# A helical minibinder against GroES

A tyrosine on a loop of the co-chaperonin GroES from Prochlorococcus marinus marked this binding site, alongside a short, lysine-bearing helix and strands rich in leucine and valine.

Target sequence: MAAVSLTVSTVKPLGDRIFIKVSASEEKTAGGILLPDSAKEKPQVGEVAQVGPGKLNDDGSRQTPEVSIGDKVLYSKYAGTDIKLGGDEYVLLSEKDILAVVG

Starting binder, 81 residues: SAEERLIRRFLRELYRFLRRQGLSREDIRAFLAEARERAEAVIRYLKKYGRSLRRMRKAMKRLLETEKRRVRRFVEEARNQ

The two are predicted to dock like this:
């Protein structure tokens, strides 16, 4: 009998998924016209917390992820899944939504 | 500047995509306005962190693909209403 404590170290993203710790940031919502909130999302910077093994190709090979744990990355949050762990906010997203490594 | 040229190219390519989706002129203008702000933010962040134009160009290409996915979702949601 053991309660499994979900922590960052136990999260293992699948495929091309990347687990990012969201930085506290000031979000500014432009006055909405008729677009949904997802169209107003702005790029954010966060820190890579976990990295999946990479996308599995049809031939069985893997596409090596371009990011590493600890990298500071600029990403688009629009299709990611928000996850809260221990008072911190994370997002699980596909590597293709990472725009650049910035630090 | 080179950064302005990157943003203009990004917007031109996104405009072509938006037209293919059959969006109204109003929706196209709204999407381009928001996408421009995102592109400018990407450039500002990359300049802040001392990144090269090559990395900016790569980031713009990635951003364009993200914008296309955003537009496709918008079109699909509109059809479901």
């Amino acid at each position: 009998m053991a309660a499994v404590s979900l922590t960052v170290s136990t999260v293992k993203p699948l495929g091309d998924r990347i687990f990012i710790k969201v930085s506290a940031s000031e979000e500014k919502t432009a006055g909405g016209i008729l677009l949904p909130d997802s169209a107003k999302e702005k790029p954010q910077v966060g820190e890579v917390a976990q990295v999946g093994p990479g996308k599995l190709n049809d031939d069985g090979s893997r596409q090596t992820p371009e990011v590493s744990i600890g990298d500071k990355v600029l990403y688009s949050k629009y299709a990611g899944t928000d996850i809260k762990l221990g008072g911190d906010e994370y997002v699980l997203l596909s590597e293709k939504d990472i725009l650049a490594v910035v630090g | 500047s080179a950064e302005e040229r990157l943003i203009r190219r990004f917007l031109r390519e996104l405009y072509r995509f938006l037209r293919r989706q059959g969006l109204s002129r109003e929706d196209i203008r709204a999407f381009l306005a928001e996408a421009r702000e995102r592109a400018e933010a990407v450039i500002r962040y990359l300049k802040k962190y001392g990144r090269s134009l090559r990395r900016m160009r790569k980031a713009m290409k990635r951003l364009l693909e993200t914008e296309k996915r955003r537009v496709r979702r918008f079109v699909e949601e509109a059809r479901n209403q």

All structures and binding effects here were computed, and however plausible, none was measured.

That tyrosine was the target's Y78. The binder's helix 3 lay against it and target L99, while helix 2 crossed target P43 and L74. Each variant was made from the best design so far, the baseline, and compared with it. Residues below are the binder's unless assigned to the target.

## The helices facing target P43, Y78 and L99

The first mutation, A41D in helix 2, left predicted binding unchanged. The alanine had made no consistent contact, whereas the aspartate rested against target P43, and R73 reached target Y78. These additions brought no evident benefit, so the starting design remained the baseline.

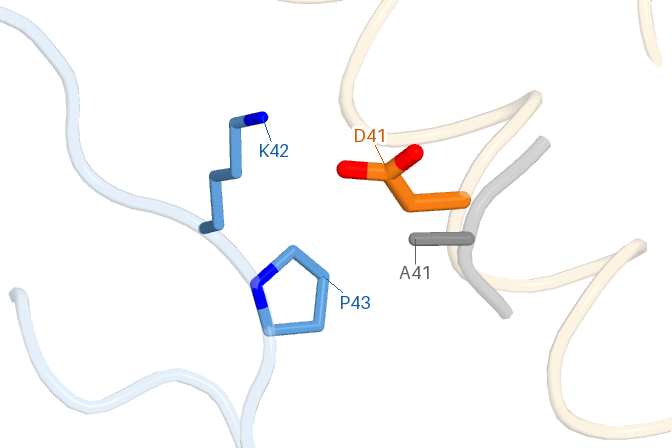
A41D is shown near target K42 and P43, with the old side chain in gray, the new one in orange and target residues in blue. These views use one predicted model apiece and draw its polar contacts as dashes; the text goes by what most predictions agree on, which may be fewer bonds.

R69M, in helix 3, was predicted to be harmless but was not adopted. The arginine had formed a salt bridge with target D97 while lying against the similarly charged target K96. Methionine traded both for contact with target Y78, which R73 also gained. Losing an attraction and a repulsion together may have evened out.

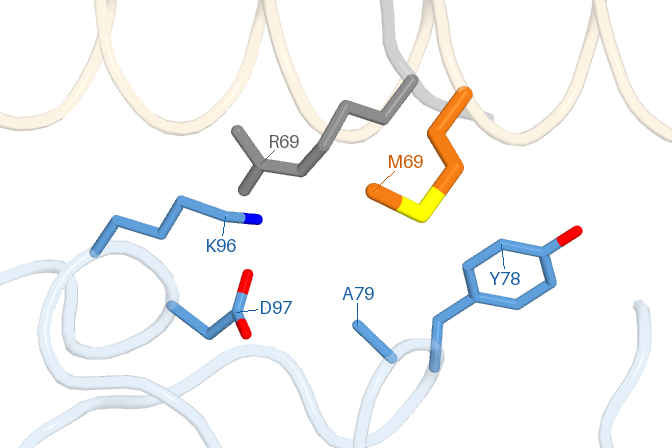
R69M is shown with target Y78, K96 and D97.

Together, A59G and L63I in helix 3 sharply reduced predicted binding, leaving no reliable model of the complex. A59 had grazed target L99 and A100, and L63 had rested on target L99. Glycine and β-branched isoleucine both favor helices less than the residues they replaced, but either mutation could have been responsible.

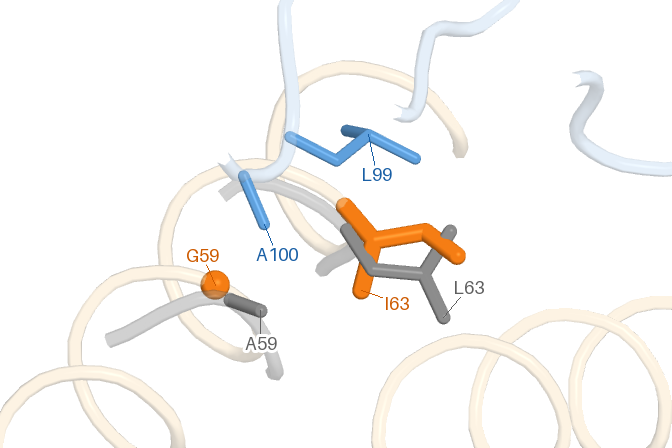
A59G and L63I are shown with target L99 and A100.

Predicted affinity decreased with T66Y. The small threonine in helix 3 had fitted against target Y78, and with tyrosine the binder could not be placed confidently. The ring may have been too bulky for this space.

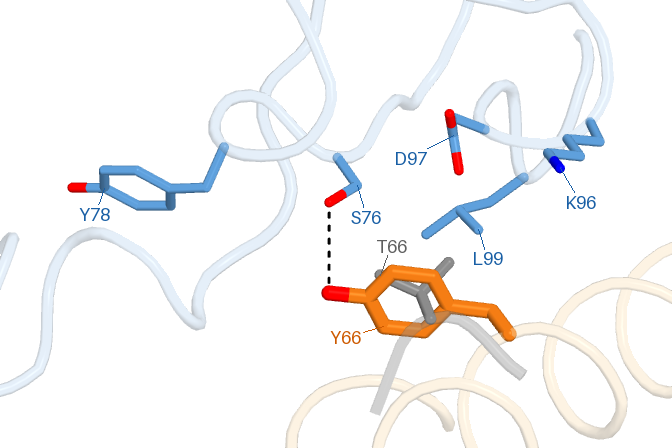
T66Y is shown with target S76, Y78 and L99.

## Helix 2 and its neighbors along the target's loops and strands

The variant combining R38A and R51S ranked lower. In helix 2, R38 had hydrogen-bonded to the backbone of target A39 and E41 and leaned on target P43; alanine only brushed the proline. In the loop, serine lost the contact R51 had made with target V102, and Y49 also left target K72. Shortening either arginine could have accounted for the decline.

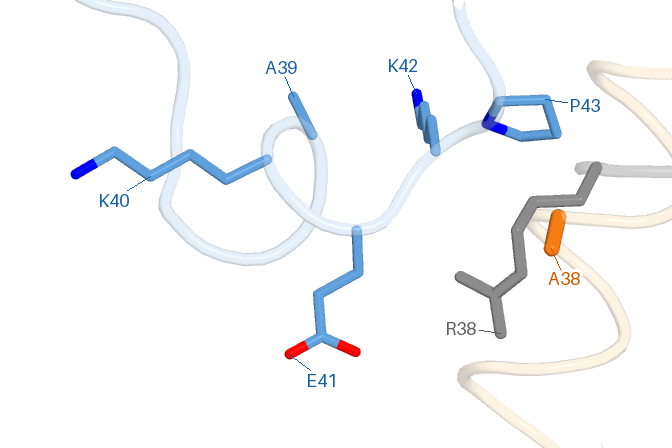
R38A is shown with target A39, E41 and P43.

L46E was predicted to be very harmful, and no dependable binding arrangement emerged. The helix 2 leucine had made only light contact with target A100 and V102. A charge beside those nonpolar residues was probably costly, although disruption of the binder's own core was also possible.

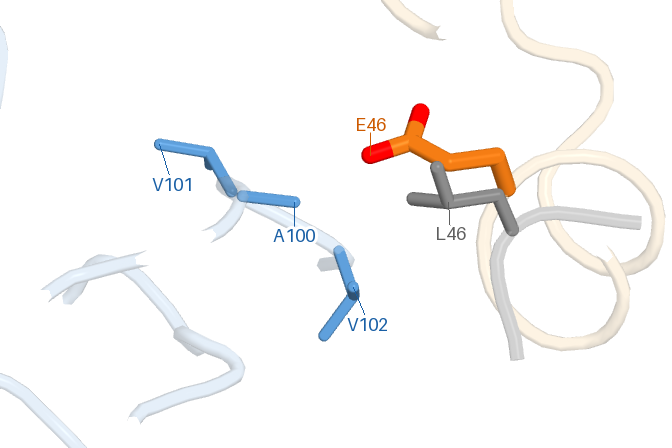
L46E is shown with target A100, V101 and V102.

With T66V, predicted binding improved, and this variant became the baseline. Where threonine had touched target Y78, valine lay against target S76, and R73 met the tyrosine. That R73 contact had also appeared in neutral variants, so it was an unlikely explanation alone. Valine replaces threonine's hydroxyl with a methyl at similar size, suggesting that the position suited something small and nonpolar.

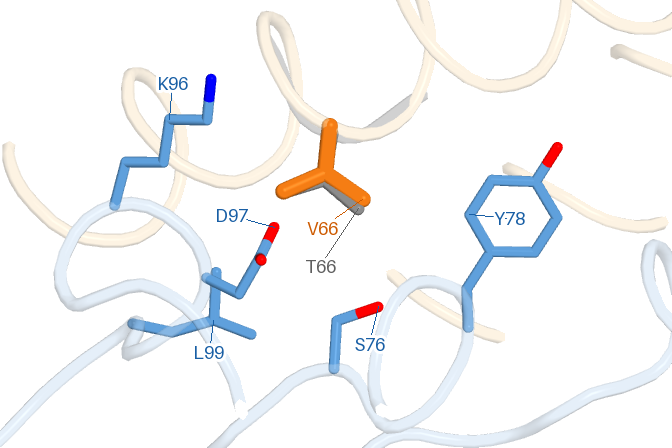
T66V is shown with target S76, Y78 and L99.

K58R made no appreciable difference to predicted affinity and was set aside. Although K58 in helix 3 had paired with target E66 in the starting design, neither lysine nor arginine held a lasting contact in this background.

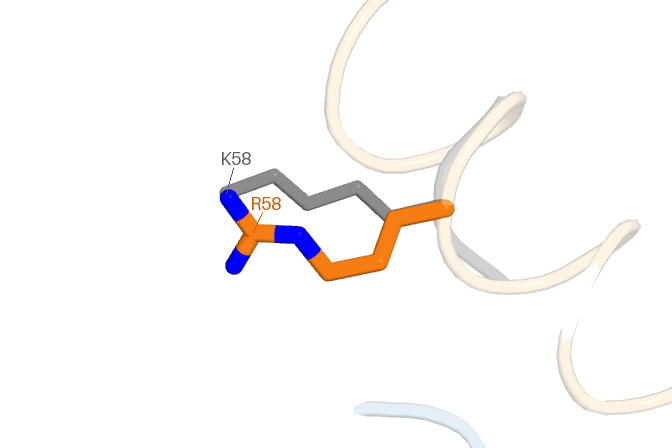
K58R is shown, with no target residue near enough to be drawn.

Pairing R38T with A59F was predicted to diminish binding greatly, and the complex became uncertain. R38 had bonded to the backbone of target A39 and E41 and lain along target E41, K42 and P43. Threonine may have been too short for that role, or phenylalanine too large where A59 had skimmed target L99 and A100.

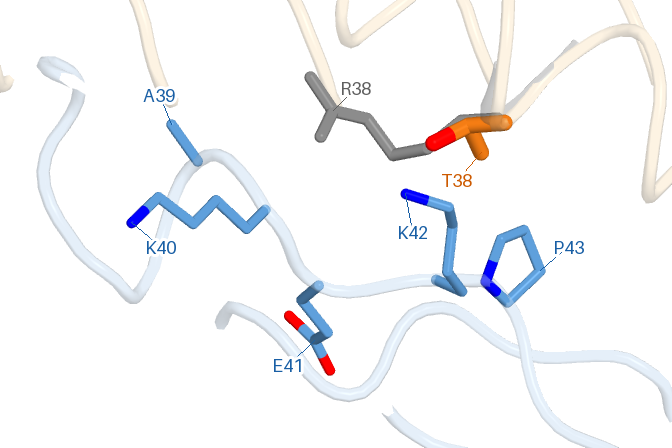
R38T is shown with target A39, E41, K42 and P43, with the variant laid onto the earlier design's pose.

## Helix 3 and the target's exposed backbone

The Y49K and R70G variant ranked far lower, with no trustworthy placement on the target. Y49 in helix 2 had covered target V102, while R70 in helix 3 had touched target Y78 and hydrogen-bonded to the backbone of target S38. Lysine put a charge near a nonpolar surface and glycine removed a side chain entirely, but their effects could not be separated.

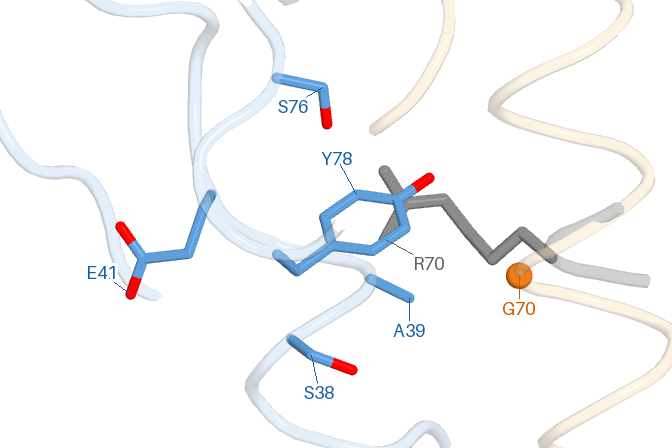
R70G is shown with target S38, E41 and Y78.

R70I on its own reduced predicted binding. Isoleucine kept contact with target Y78 and added target A39, but could not supply the hydrogen bond to target S38. Elsewhere, R38 lost its bond to the backbone of target E41, and R44 approached the like charge of target K42. New contacts from E34 to target G31 and from R51 to target V102 apparently did not compensate.

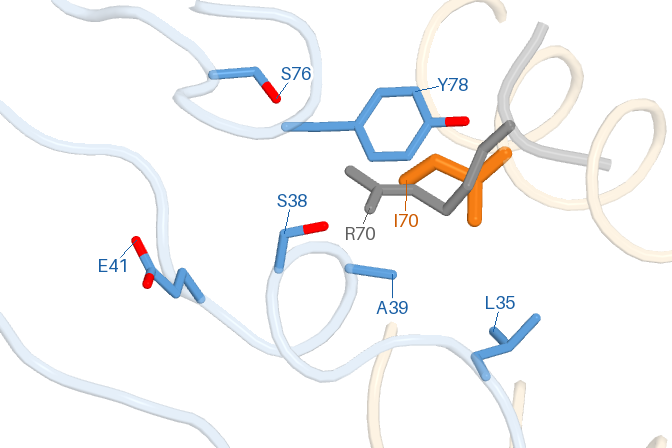
R70I is shown with target S38, A39 and Y78.

Predicted affinity fell steeply with R62Y, for which no convincing complex was found. This helix 3 arginine had formed a salt bridge with target E66, hydrogen-bonded to the backbone of target I98 and rested on target L99. A rigid, uncharged ring probably could not reproduce that combination.

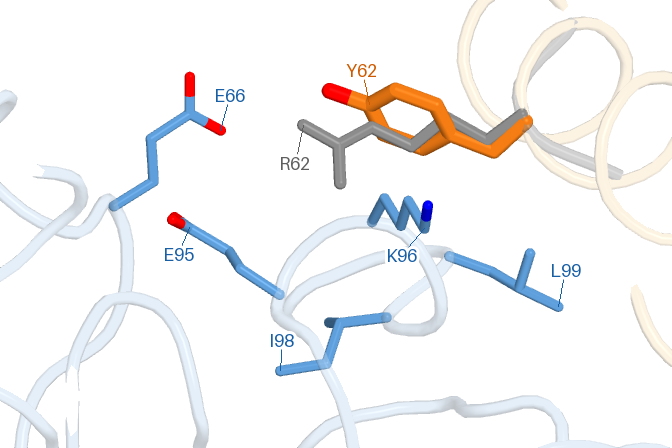
R62Y is shown with target E66, I98 and L99, with the variant laid onto the earlier design's pose.

R70S was predicted to be harmful. Serine still touched target Y78, but the bond to target S38 disappeared, as did R73's contact with the tyrosine. The shifts at R38, R44 and R51 matched those seen with isoleucine. Since both a nonpolar and a small polar replacement fell short, arginine's long reach to the target backbone seemed to matter.

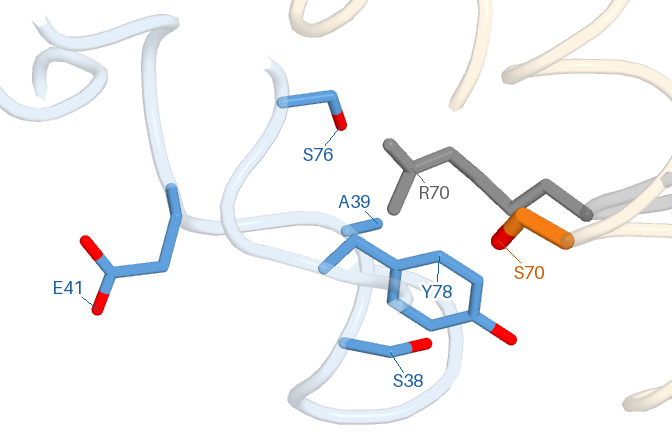
R70S is shown with target S38, A39 and Y78.

## From the loop around target K42 to the strands

E34A, in helix 2, was predicted to boost binding and joined T66V in the baseline. Glutamate had lain against target K40 and formed a salt bridge with target K42; alanine only grazed target T29, L35 and A39. Meanwhile E37 gained contact with target A30, including a backbone hydrogen bond, and R44 came near the like-charged target K42. The smaller residue may have let the target loop settle closer, though the contacts did not clearly explain the gain.

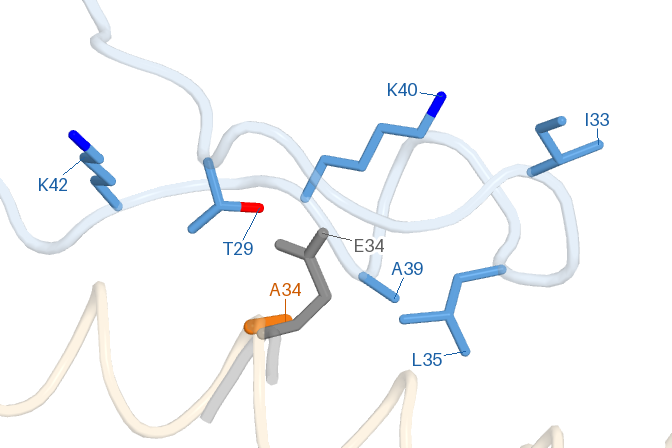
E34A is shown with target T29, L35, A39, K40 and K42.

Changing helix 2 with R44M and Y45F decreased predicted affinity. Methionine removed the like-charge encounter with target K42 but found no stable partner, and phenylalanine touched target V45 and L74 just as tyrosine had. Farther away, A30 and F31 lost target L35, and E37 lost target T29. Those losses may have mattered, but could not be traced to either mutation.

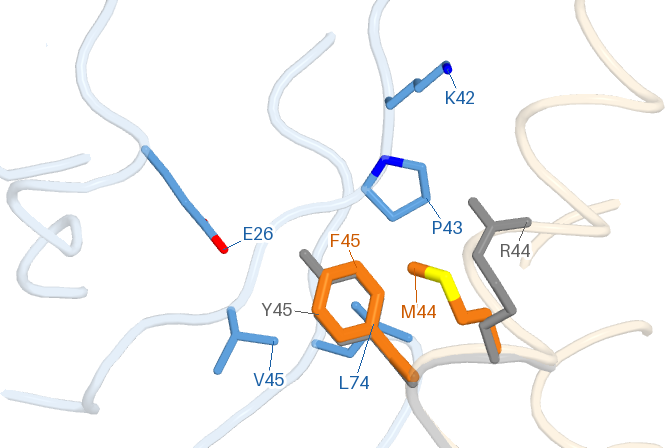
R44M and Y45F are shown with target K42, V45 and L74.

The combination of Y45I and R51M ranked higher and was carried forward as the baseline. Isoleucine stayed on target L74 but gave up target V45. Methionine lightly touched target V101 and V102, and R55 took over the hydrogen bond that R51 had made to the backbone of target V101. E37 lost its hold on target A30. Nonpolar side chains plausibly suited these strands, but neither mutation was tested alone.

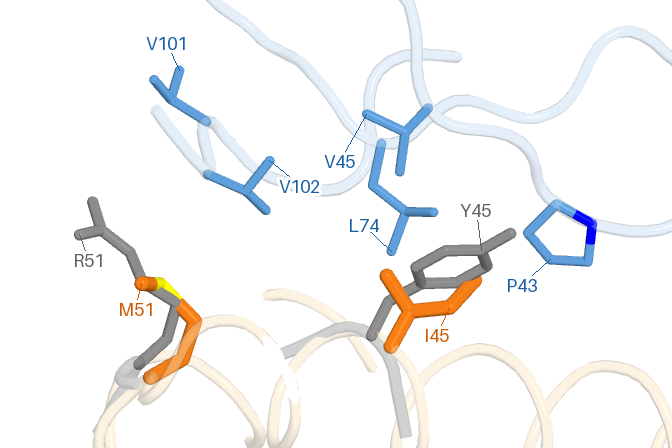
Y45I and R51M are shown with target V45, L74, V101 and V102.

## Beside target Y78 and P43

Predicted binding was unchanged by R73A, so the baseline kept its arginine. The helix 3 side chain had rested on target Y78, which alanine scarcely reached, and Y49 lost contact with target K72. Both contacts appeared dispensable in this background.

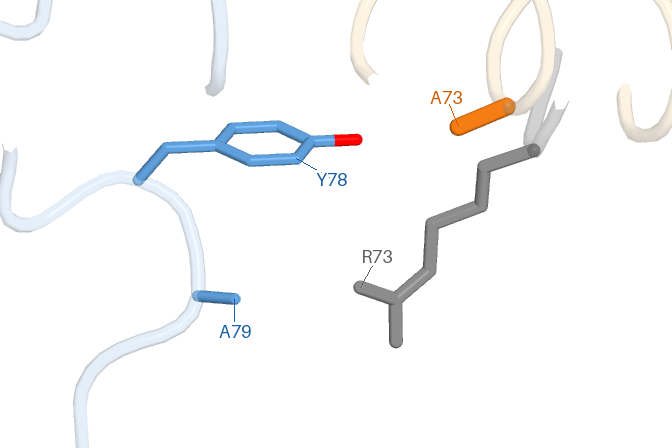
R73A is shown with target Y78 and A79.

R38F ranked level with the baseline and was not retained. Arginine had hydrogen-bonded to the backbone of target A39 and touched target P43; phenylalanine instead spread across target E41, K42, P43 and S76. E37 gained a salt bridge with target K40, and A41 met target P43. Broader packing may have offset the lost hydrogen bond.

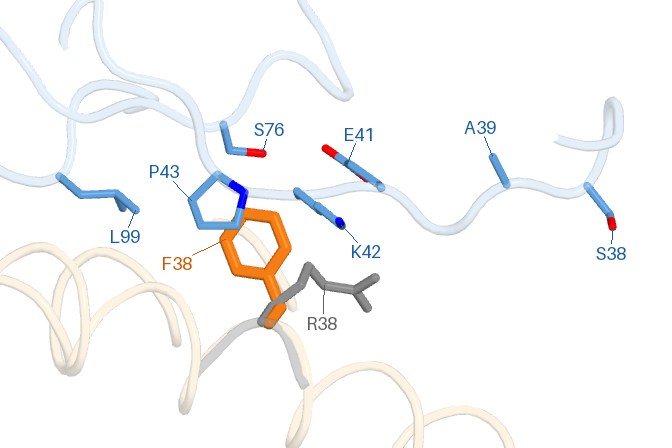
R38F is shown with target A39, E41, K42, P43 and S76.

## The interface as a whole

The best design carried E34A, Y45I, R51M and T66V. It ranked far higher than the start, with a confidently predicted interface.

Final binder: SAEERLIRRFLRELYRFLRRQGLSREDIRAFLAAARERAEAVIRILKKYGMSLRRMRKAMKRLLEVEKRRVRRFVEEARNQ

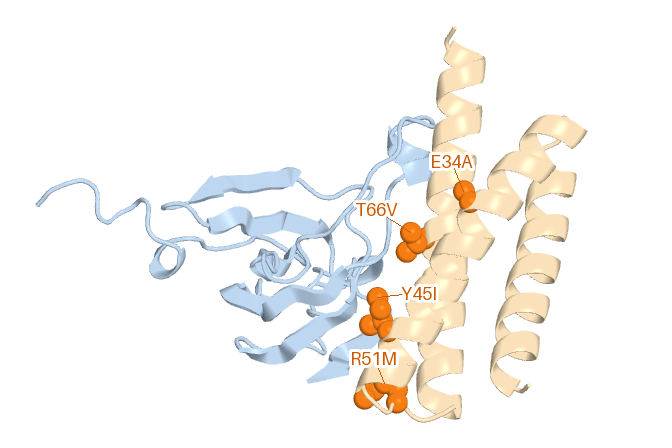
The final complex is shown with the target in pale blue, the binder in pale orange and the side chains that differ from the start as orange spheres.

The predictions favored a nonpolar center with long polar side chains around it. V42, I45, L46 and Y49 lay across target P43, L74 and V102, while A59 and L63 covered target L99. Arginine was favored at position 62, bonding to the backbone of target E95 and I98, and at position 70, which reached the backbone of target S38, paired with target E41 and touched target Y78. Position 38 accepted either arginine or phenylalanine, suggesting a need for size more than charge.

Small nonpolar residues were preferred at positions 34 and 66, and isoleucine at 45 was favored together with methionine at 51. Positions 41, 58, 69 and 73 tolerated the replacements tried. The predictions argued against a charge at 46, a bulky ring at 66, and replacing the arginines at 62 and 70. Changes at 49, 59 and 63 also called for caution, although these were predicted to be harmful only as parts of double mutations.